Scientist: The target is anthranilate phosphoribosyltransferase / anthranilate synthase component II, TrpG subunit, from Campylobacterales.

Target sequence: MILMIDNYDSFVFNIYQYILLSTNEEVKCVRNDEISVDEIKKLNPSKIILSPGPKHPKDSGVCLEILECAKNGELKMPILGVCLGHQAIALSFGASIKRLKSPKHGKTSQIKLIAPSAVLADMPGVFEVMRYHSLYVDDLPDELVASAYSMDDNIIMALEHKDLKIYGIQFHPESFFTPYGRKIIENFVNLKG

Starting minibinder: DLNIREYRVEIQEVISEIRKFYRLIRDDATPEQDVRDSRNNIRILKKLLAELQRKLAAKIAAQ

Backbone model:
């Protein structure tokens, strides 16, 4: 089964629907304060998705505990973070969380792929994505690799861990203004775990 | 080409994104340019919604 942690995102349902279209596995969605990491270990999900959400990634509840367990080898399944979840990954590994000079609230950017990426496999080298964020990640530690940048304001749009199966995207794959978003979710869901 | 389930998912996602833009418009802190962009995005999404609804209806009728 695939576990999605809902960071109180009003539209987490859209990502949930893309997961359901990509697999026959059961999908469970649980809020970030309604499940413990011990319960997650007992569930033993094949994959974990950390949803978008409001506020700072420090306020992402169980997401930070999940990421600490992944760092320690206690959880080994693939993890995808979207928007707030992407920022929680970056924060957990010691990256900076900064505020955009010009927040993006329902704005598109072209992004450029600059390194191989499992979740962006079979993507064009440049494509359009929808953004809904005021915070961004910077100052990646050596363990994290940026795989895409926005072409307009040079923000990290995708990252992954060099060794662990941990992936982040800052943009919203569930938006109709992100035309390849369903493929990105499908790429993640079908990773070998 | 989409099946009936896929059309229903896309319709729900379009409705959901329209609601997100209405929330931006209703927020007093949203800059005027972002309000205008959100209204334009809603117009685009409403046209898409109508098209998806027609395609879903045609798919159901063909069963």
């Amino acid at each position: 089964m695939i576990l999605m942690i809902d960071n109180y995102d009003s539209f987490v349902f859209n990502i949930y629907q893309y997961i359901l279209l990509s697999t026959n596995e059961e999908v469970k969605c649980v809020r970030n304060d309604e499940i413990s990491v011990d319960e997650i270990k007992k569930l033993n999900p094949s994959k974990i998705i950390l949803s978008p959400g409001p506020k700072h990634p420090k306020d992402s509840g169980v997401c930070l505990e999940i990421l600490e367990c992944a760092k320690n080898g206690e959880l080994k399944m693939p993890i995808l973070g979207v928007c707030l979840g992407h920022q929680a990954i970056a924060l957990s590994f010691g990256a900076s969380i900064k505020r955009l000079k010009s927040p993006k609230h329902g704005k598109t950017s072209q992004i450029k792929l600059i390194a191989p990426s499992a979740v962006l496999a079979d993507m064009p080298g440049v494509f359009e994505v929808m953004r809904y964020h005021s915070l961004y990640v910077d100052d990646l530690p050596d363990e994290l690799v940026a795989s895409a940048y926005s072409m307009d304001d040079n923000i990290i749009m995708a990252l992954e861990h060099k060794d662990l199966k941990i992936y982040g995207i800052q943009f919203h794959p569930e938006s109709f203004f992100t035309p390849y978003g369903r493929k990105i979710i499908e790429n993640f869901v079908n990773l070998k775990g | 080409d989409l099946n009936i389930r896929e059309y229903r998912v896309e319709i729900q996602e379009v409705i959901s994104e329209i609601r997100k833009f209405y929330r931006l418009i209703r927020d007093d802190a949203t800059p005027e340019q972002d309000v205008r962009d959100s209204r334009n995005n809603i117009r685009i999404l409403k046209k898409l919604l109508a098209e998806l609804q027609r395609k879903l209806a045609a798919k159901i009728a063909a069963q």

Every structure and every effect on binding here is a computational prediction, not a measurement.

What does D34G, in the binder's second helix, do?

Colleague: It is predicted to bind worse than the starting design. Neither can be placed reliably on the target, so contacts offer no explanation. Glycine removes a negative charge and tends to destabilize helices, and either could matter.

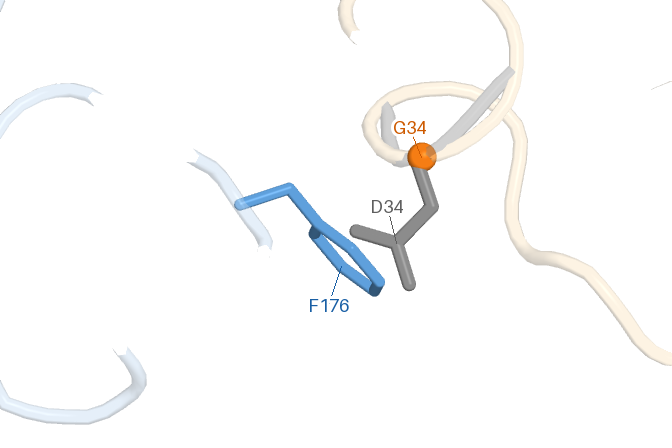
D34G near target F176, with the old binder laid onto the new pose, the old side chain in gray, the new residue in orange and the target in blue. In every panel, a dashed line is a polar contact in that particular model; a bond that most other predictions lack is treated as absent in the text.

Scientist: And E17Y, in the first helix?

Colleague: That variant also underperforms the start in silico. It trades a carboxylate for a bulky aromatic ring, but its position on the target is too uncertain to say what the ring meets.

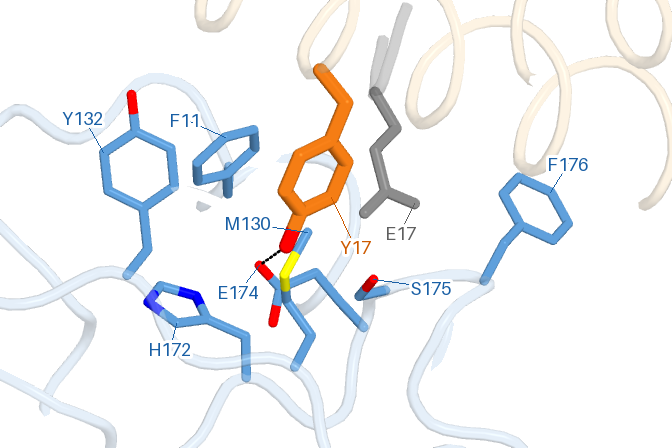
E17Y with target residues including F11, Y132, S175 and F176.

Scientist: What about F21A, a turn further along?

Colleague: The modelled interaction gets weaker. Alanine gives up a large hydrophobic surface that might serve the binder's fold or the interface, though no dependable binding mode emerges to settle that.

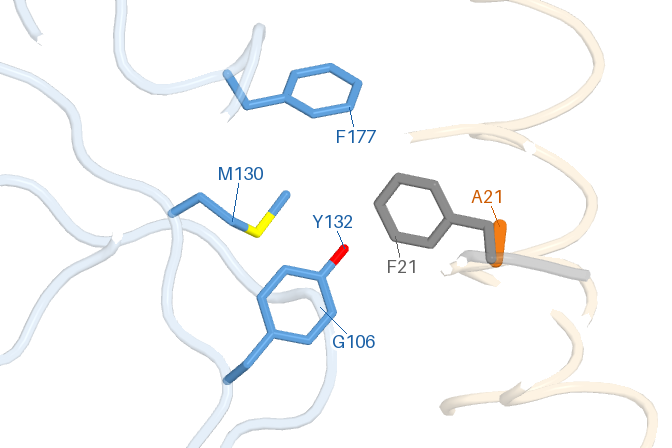
F21A with target G106, M130, Y132 and F177.

Scientist: How does L45W fare in the second helix?

Colleague: It is expected to be a weaker binder, so the start remains the incumbent. Tryptophan needs much more room than leucine, but with the complex still ill defined, crowding is only a guess.

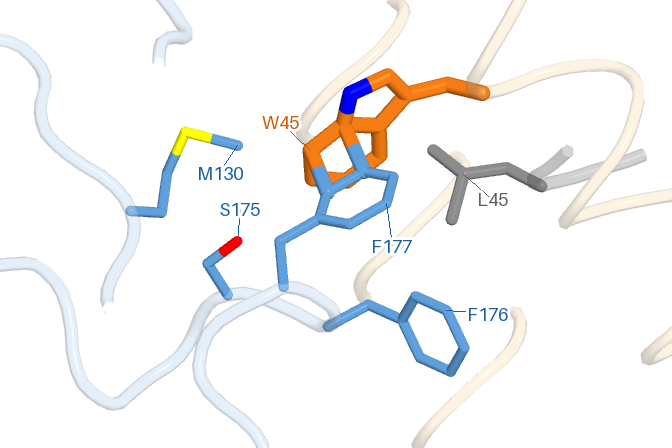
L45W with target M130, S175, F176 and F177.

Scientist: What happens with K20E+L24Y, both in the first helix?

Colleague: This variant is predicted to bind better and becomes the incumbent, now with a well-defined position on the target. Binder E20 lies against target F11 and hydrogen bonds to H105, while binder Y24 rests on the same histidine. Glutamate can accept a hydrogen bond where charged lysine cannot, and tyrosine offers the imidazole a flat ring. Both plausibly help, but this comparison cannot divide the credit.

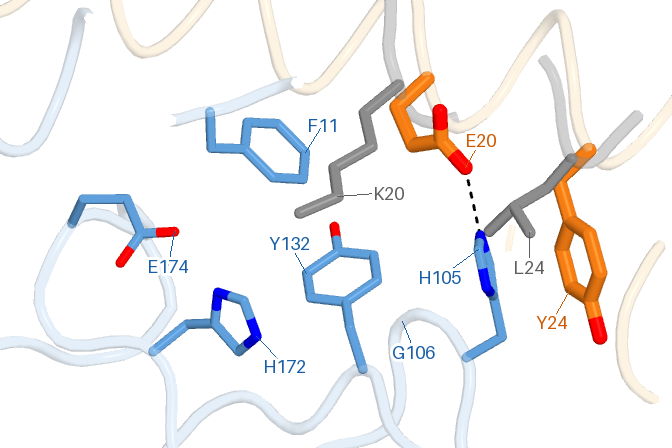
K20E+L24Y with target residues including F11, H105, G106 and Y132.

Scientist: On that background, what does E17R do?

Colleague: It underperforms the incumbent in silico. Binder E17 sits against target F11 and S175, and hydrogen bonds to Y132, S175 and the backbone of F176. With arginine, the placement becomes uncertain again. I infer that this site suits a compact hydrogen bond acceptor, which would also fit the earlier result with tyrosine.

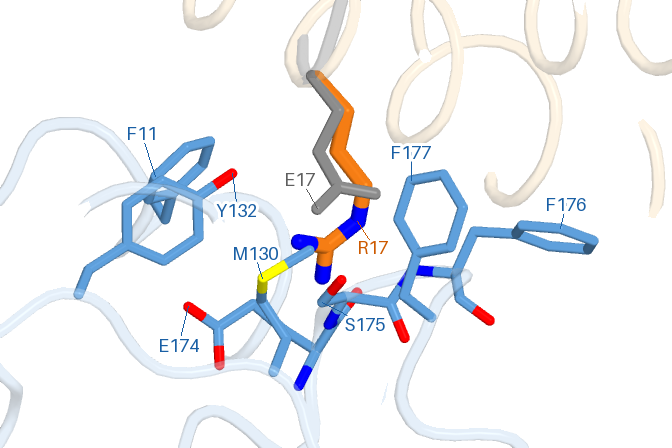
E17R laid onto the earlier design's pose, with target residues including F11, Y132, S175 and F176.

Scientist: And E6K+R23W, toward opposite ends of the first helix?

Colleague: The pair is predicted to bind worse. In the incumbent, binder E6 forms a salt bridge with target R182, while binder R23 only grazes target H105. Lysine would put a positive charge beside R182, a plausible penalty. However, the variant has no trustworthy binding geometry, and the tryptophan may contribute too.

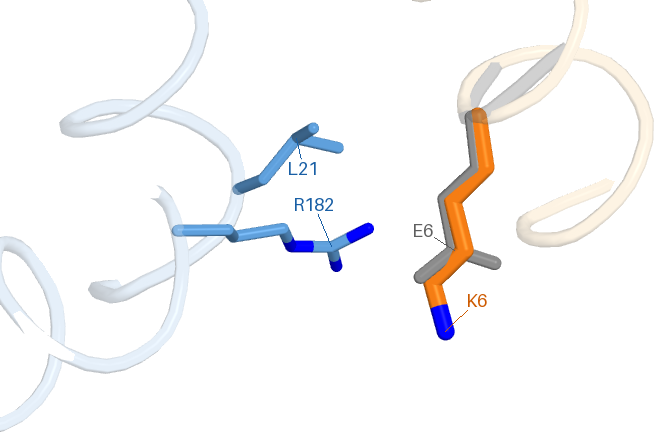
E6K with target L21 and R182.

Scientist: What about R23K+N41F, one mutation in each helix?

Colleague: The modelled interaction gets far weaker, and the binder no longer settles clearly on the target. Binder N41 lies against target F177 in the incumbent. Phenylalanine might seem a natural partner for that ring, but it may be too large for the space. R23K keeps the charge at a marginal contact, so I suspect position 41, though neither mutation is tested alone.

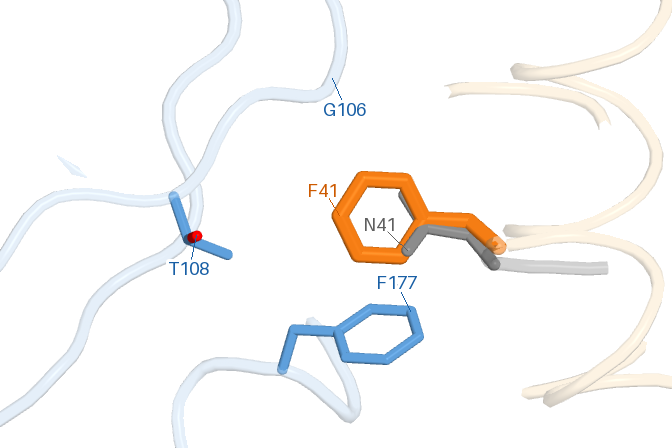
N41F with target G106, T108 and F177.

Scientist: How does E13H do, in the middle of the first helix?

Colleague: It is expected to be a weaker binder. Binder E13 touches target N14 and S175, and hydrogen bonds to N14 and the backbone of F176. A rigid, polar imidazole may be unable to reproduce that arrangement, although the variant's own contacts cannot be read with confidence.

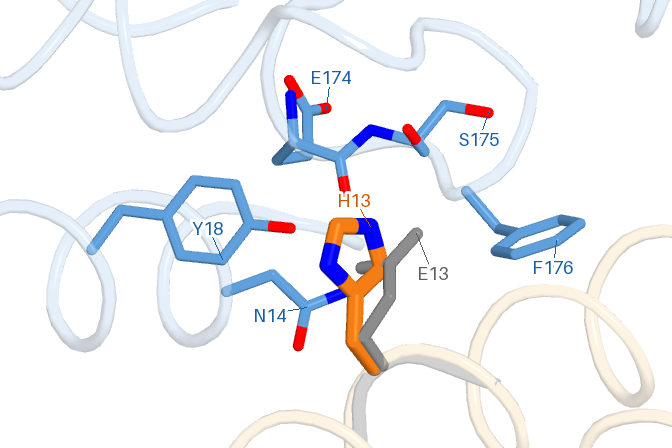
E13H laid onto the earlier design's pose, with target N14, Y18, E174, S175 and F176.

Scientist: What comes of E6D+N41L?

Colleague: It underperforms by a wide margin in silico, and its placement is unreliable. Aspartate keeps the charge but may fall short of target R182, while leucine removes the polar amide beside target F177. Both variants that make binder N41 hydrophobic fare badly, which suggests the amide matters, but each carries another mutation.

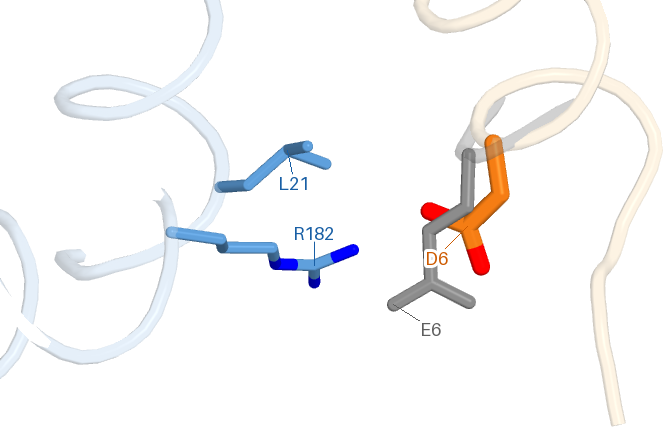
E6D with target L21 and R182.

Scientist: And Y24N alone?

Colleague: That is predicted to bind worse. It removes the binder ring that rests on target H105, and the binding mode becomes unclear. Asparagine probably offers too little surface to cover the histidine, which supports a role for Y24 in its own right.

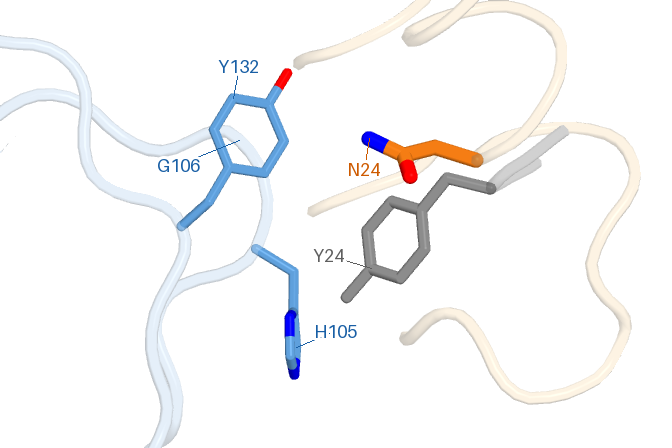
Y24N with target H105, G106 and Y132.

Scientist: What does E13I do?

Colleague: The modelled interaction gets far stronger, and this variant becomes the incumbent. Binder I13 gives up the glutamate's hydrogen bonds and nestles against target N14 and Y18, while binder S16 gains a hydrogen bond to N14. Burying a carboxylate means stripping away its water, and those old bonds may not repay the cost. Isoleucine probably fills the space without the polar burden of glutamate or histidine.

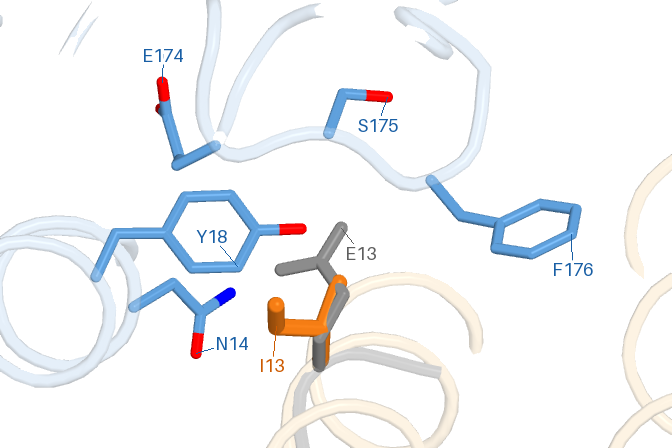
E13I with target N14, Y18, E174, S175 and F176.

Scientist: From there, how does I13Q+E20N compare?

Colleague: It is expected to be a much weaker binder. Binder Q13 hydrogen bonds to target N14 and the backbone of E174, but lacks the isoleucine's contact with Y18. Binder N20 still touches target F11 but loses the bond to H105. A new contact between binder I44 and target F177 does not compensate. This fits a preference for a nonpolar residue at 13, though position 20 may share the blame.

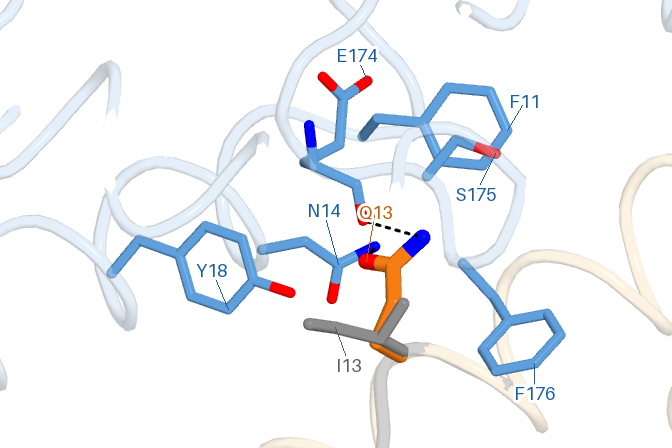
I13Q with target residues including N14, Y18 and E174.

Scientist: What about P31E+L48Q, in the loop and the second helix?

Colleague: It outperforms the incumbent in silico, and both mutations are carried forward. Neither proline nor glutamate at 31 makes a lasting contact with the target, and binder Q48 leans on target F176 as the leucine does. Elsewhere, binder F21 now meets target Y132, and binder I44 meets target F177. The helices may seat a little differently, but the contacts at the mutated positions do not explain the gain or show which mutation causes it.

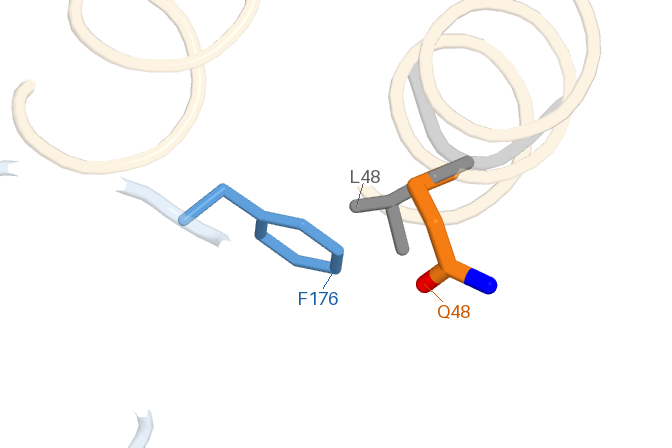
L48Q with target F176.

Scientist: And V9S+S16K, both in the first helix?

Colleague: That variant is predicted to bind far worse. Binder V9 fits among target Q17, Y18 and L21, whereas serine keeps L21 and hydrogen bonds to Q17 but leaves Y18. Binder K16 still touches target N14, but trades the serine's hydrogen bond there for one to the backbone of S10.

The changes spread along the helix. Binder E6 loses target L21, binder I13 loses target F176, and binder E20 switches its hydrogen bond from target H105 to S10. Less hydrophobic surface at 9, more bulk at 16, or both may shift the helix.

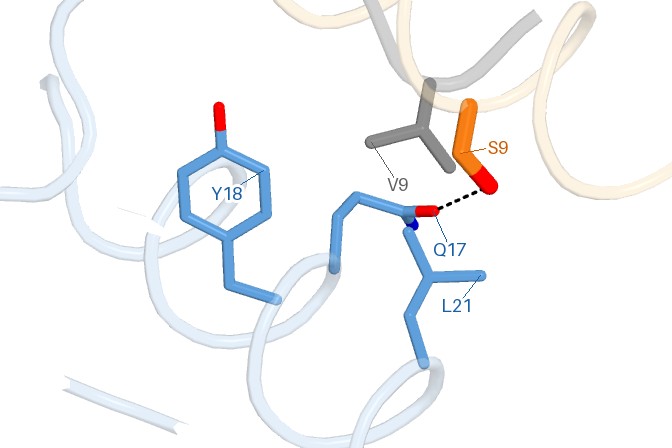
V9S with target Q17, Y18 and L21.

Scientist: What happens with E10D+E20L, on the same helix?

Colleague: Predicted binding is essentially unchanged, so the incumbent stays. Binder E10 hydrogen bonds to target Y18, which the shorter aspartate hardly reaches. Binder L20 cannot hydrogen bond to target H105, but it keeps F11 and adds Y132, which binder Y24 now touches too. Extra nonpolar contact may offset the lost bonds, or each mutation may simply matter little.

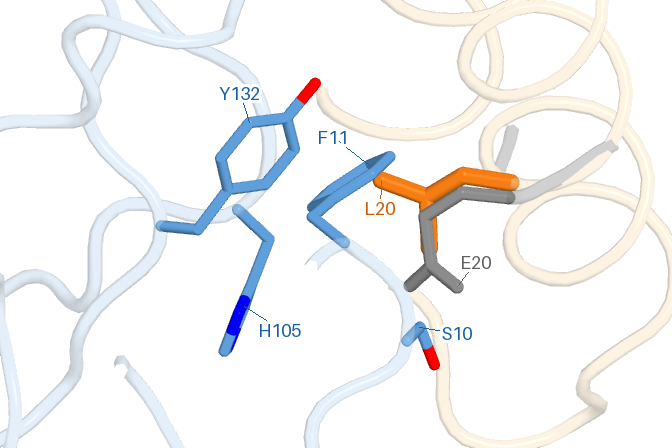
E20L with target S10, F11, H105 and Y132.

Scientist: Which design comes out best overall?

Colleague: The one carrying E13I+K20E+L24Y+P31E+L48Q. It is expected to be a far stronger binder than the start, and its interface is predicted with confidence.

Final sequence: DLNIREYRVEIQIVISEIREFYRYIRDDATEEQDVRDSRNNIRILKKQLAELQRKLAAKIAAQ

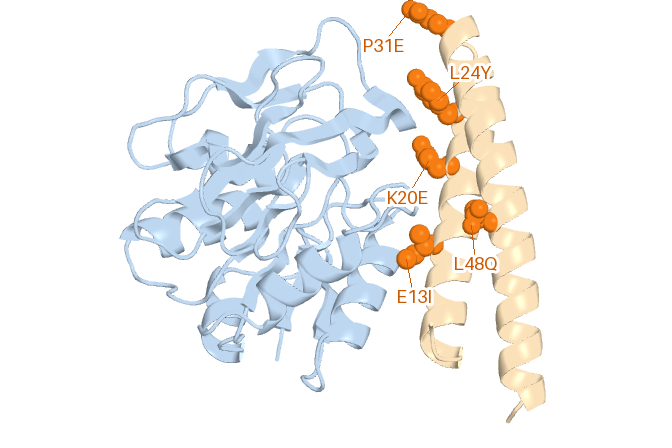
The whole final complex, with the target in pale blue, the binder in pale orange and the side chains that differ from the start as orange spheres.

Scientist: So what does this target want from a binder?

Colleague: The predictions favor a first helix that brings compact hydrophobic side chains, V9 and I13, to the target surface around N14, Y18 and L21. The evidence is clearest for I13. They also favor glutamate at 17 for hydrogen bonds to target Y132, S175 and the F176 backbone, and an aromatic ring at 24 against target H105. Binder position 20, beside target F11, appears to accept glutamate or leucine. Paired mutations suggest keeping E6 for the salt bridge to target R182, and a small polar S16 for target N14.

On the second helix, binder N41, I44, L45 and Q48 cover target F176 and F177 in the final model. N41 also hydrogen bonds to the backbone of target G106, which may explain why a small amide suits that spot. Binder D34 and D37 form salt bridges with target K107, while F21, from the first helix, lies over target G106 and Y132.

The predictions disfavor polar residues at binder position 13, arginine or tyrosine at 17, small replacements for the rings at 21 and 24, glycine at 34 and tryptophan at 45. Less directly, they argue against hydrophobic residues at 41. They also caution against trading nonpolar contact with target Y18 for new hydrogen bonds, since both variants that do so are predicted to bind far worse.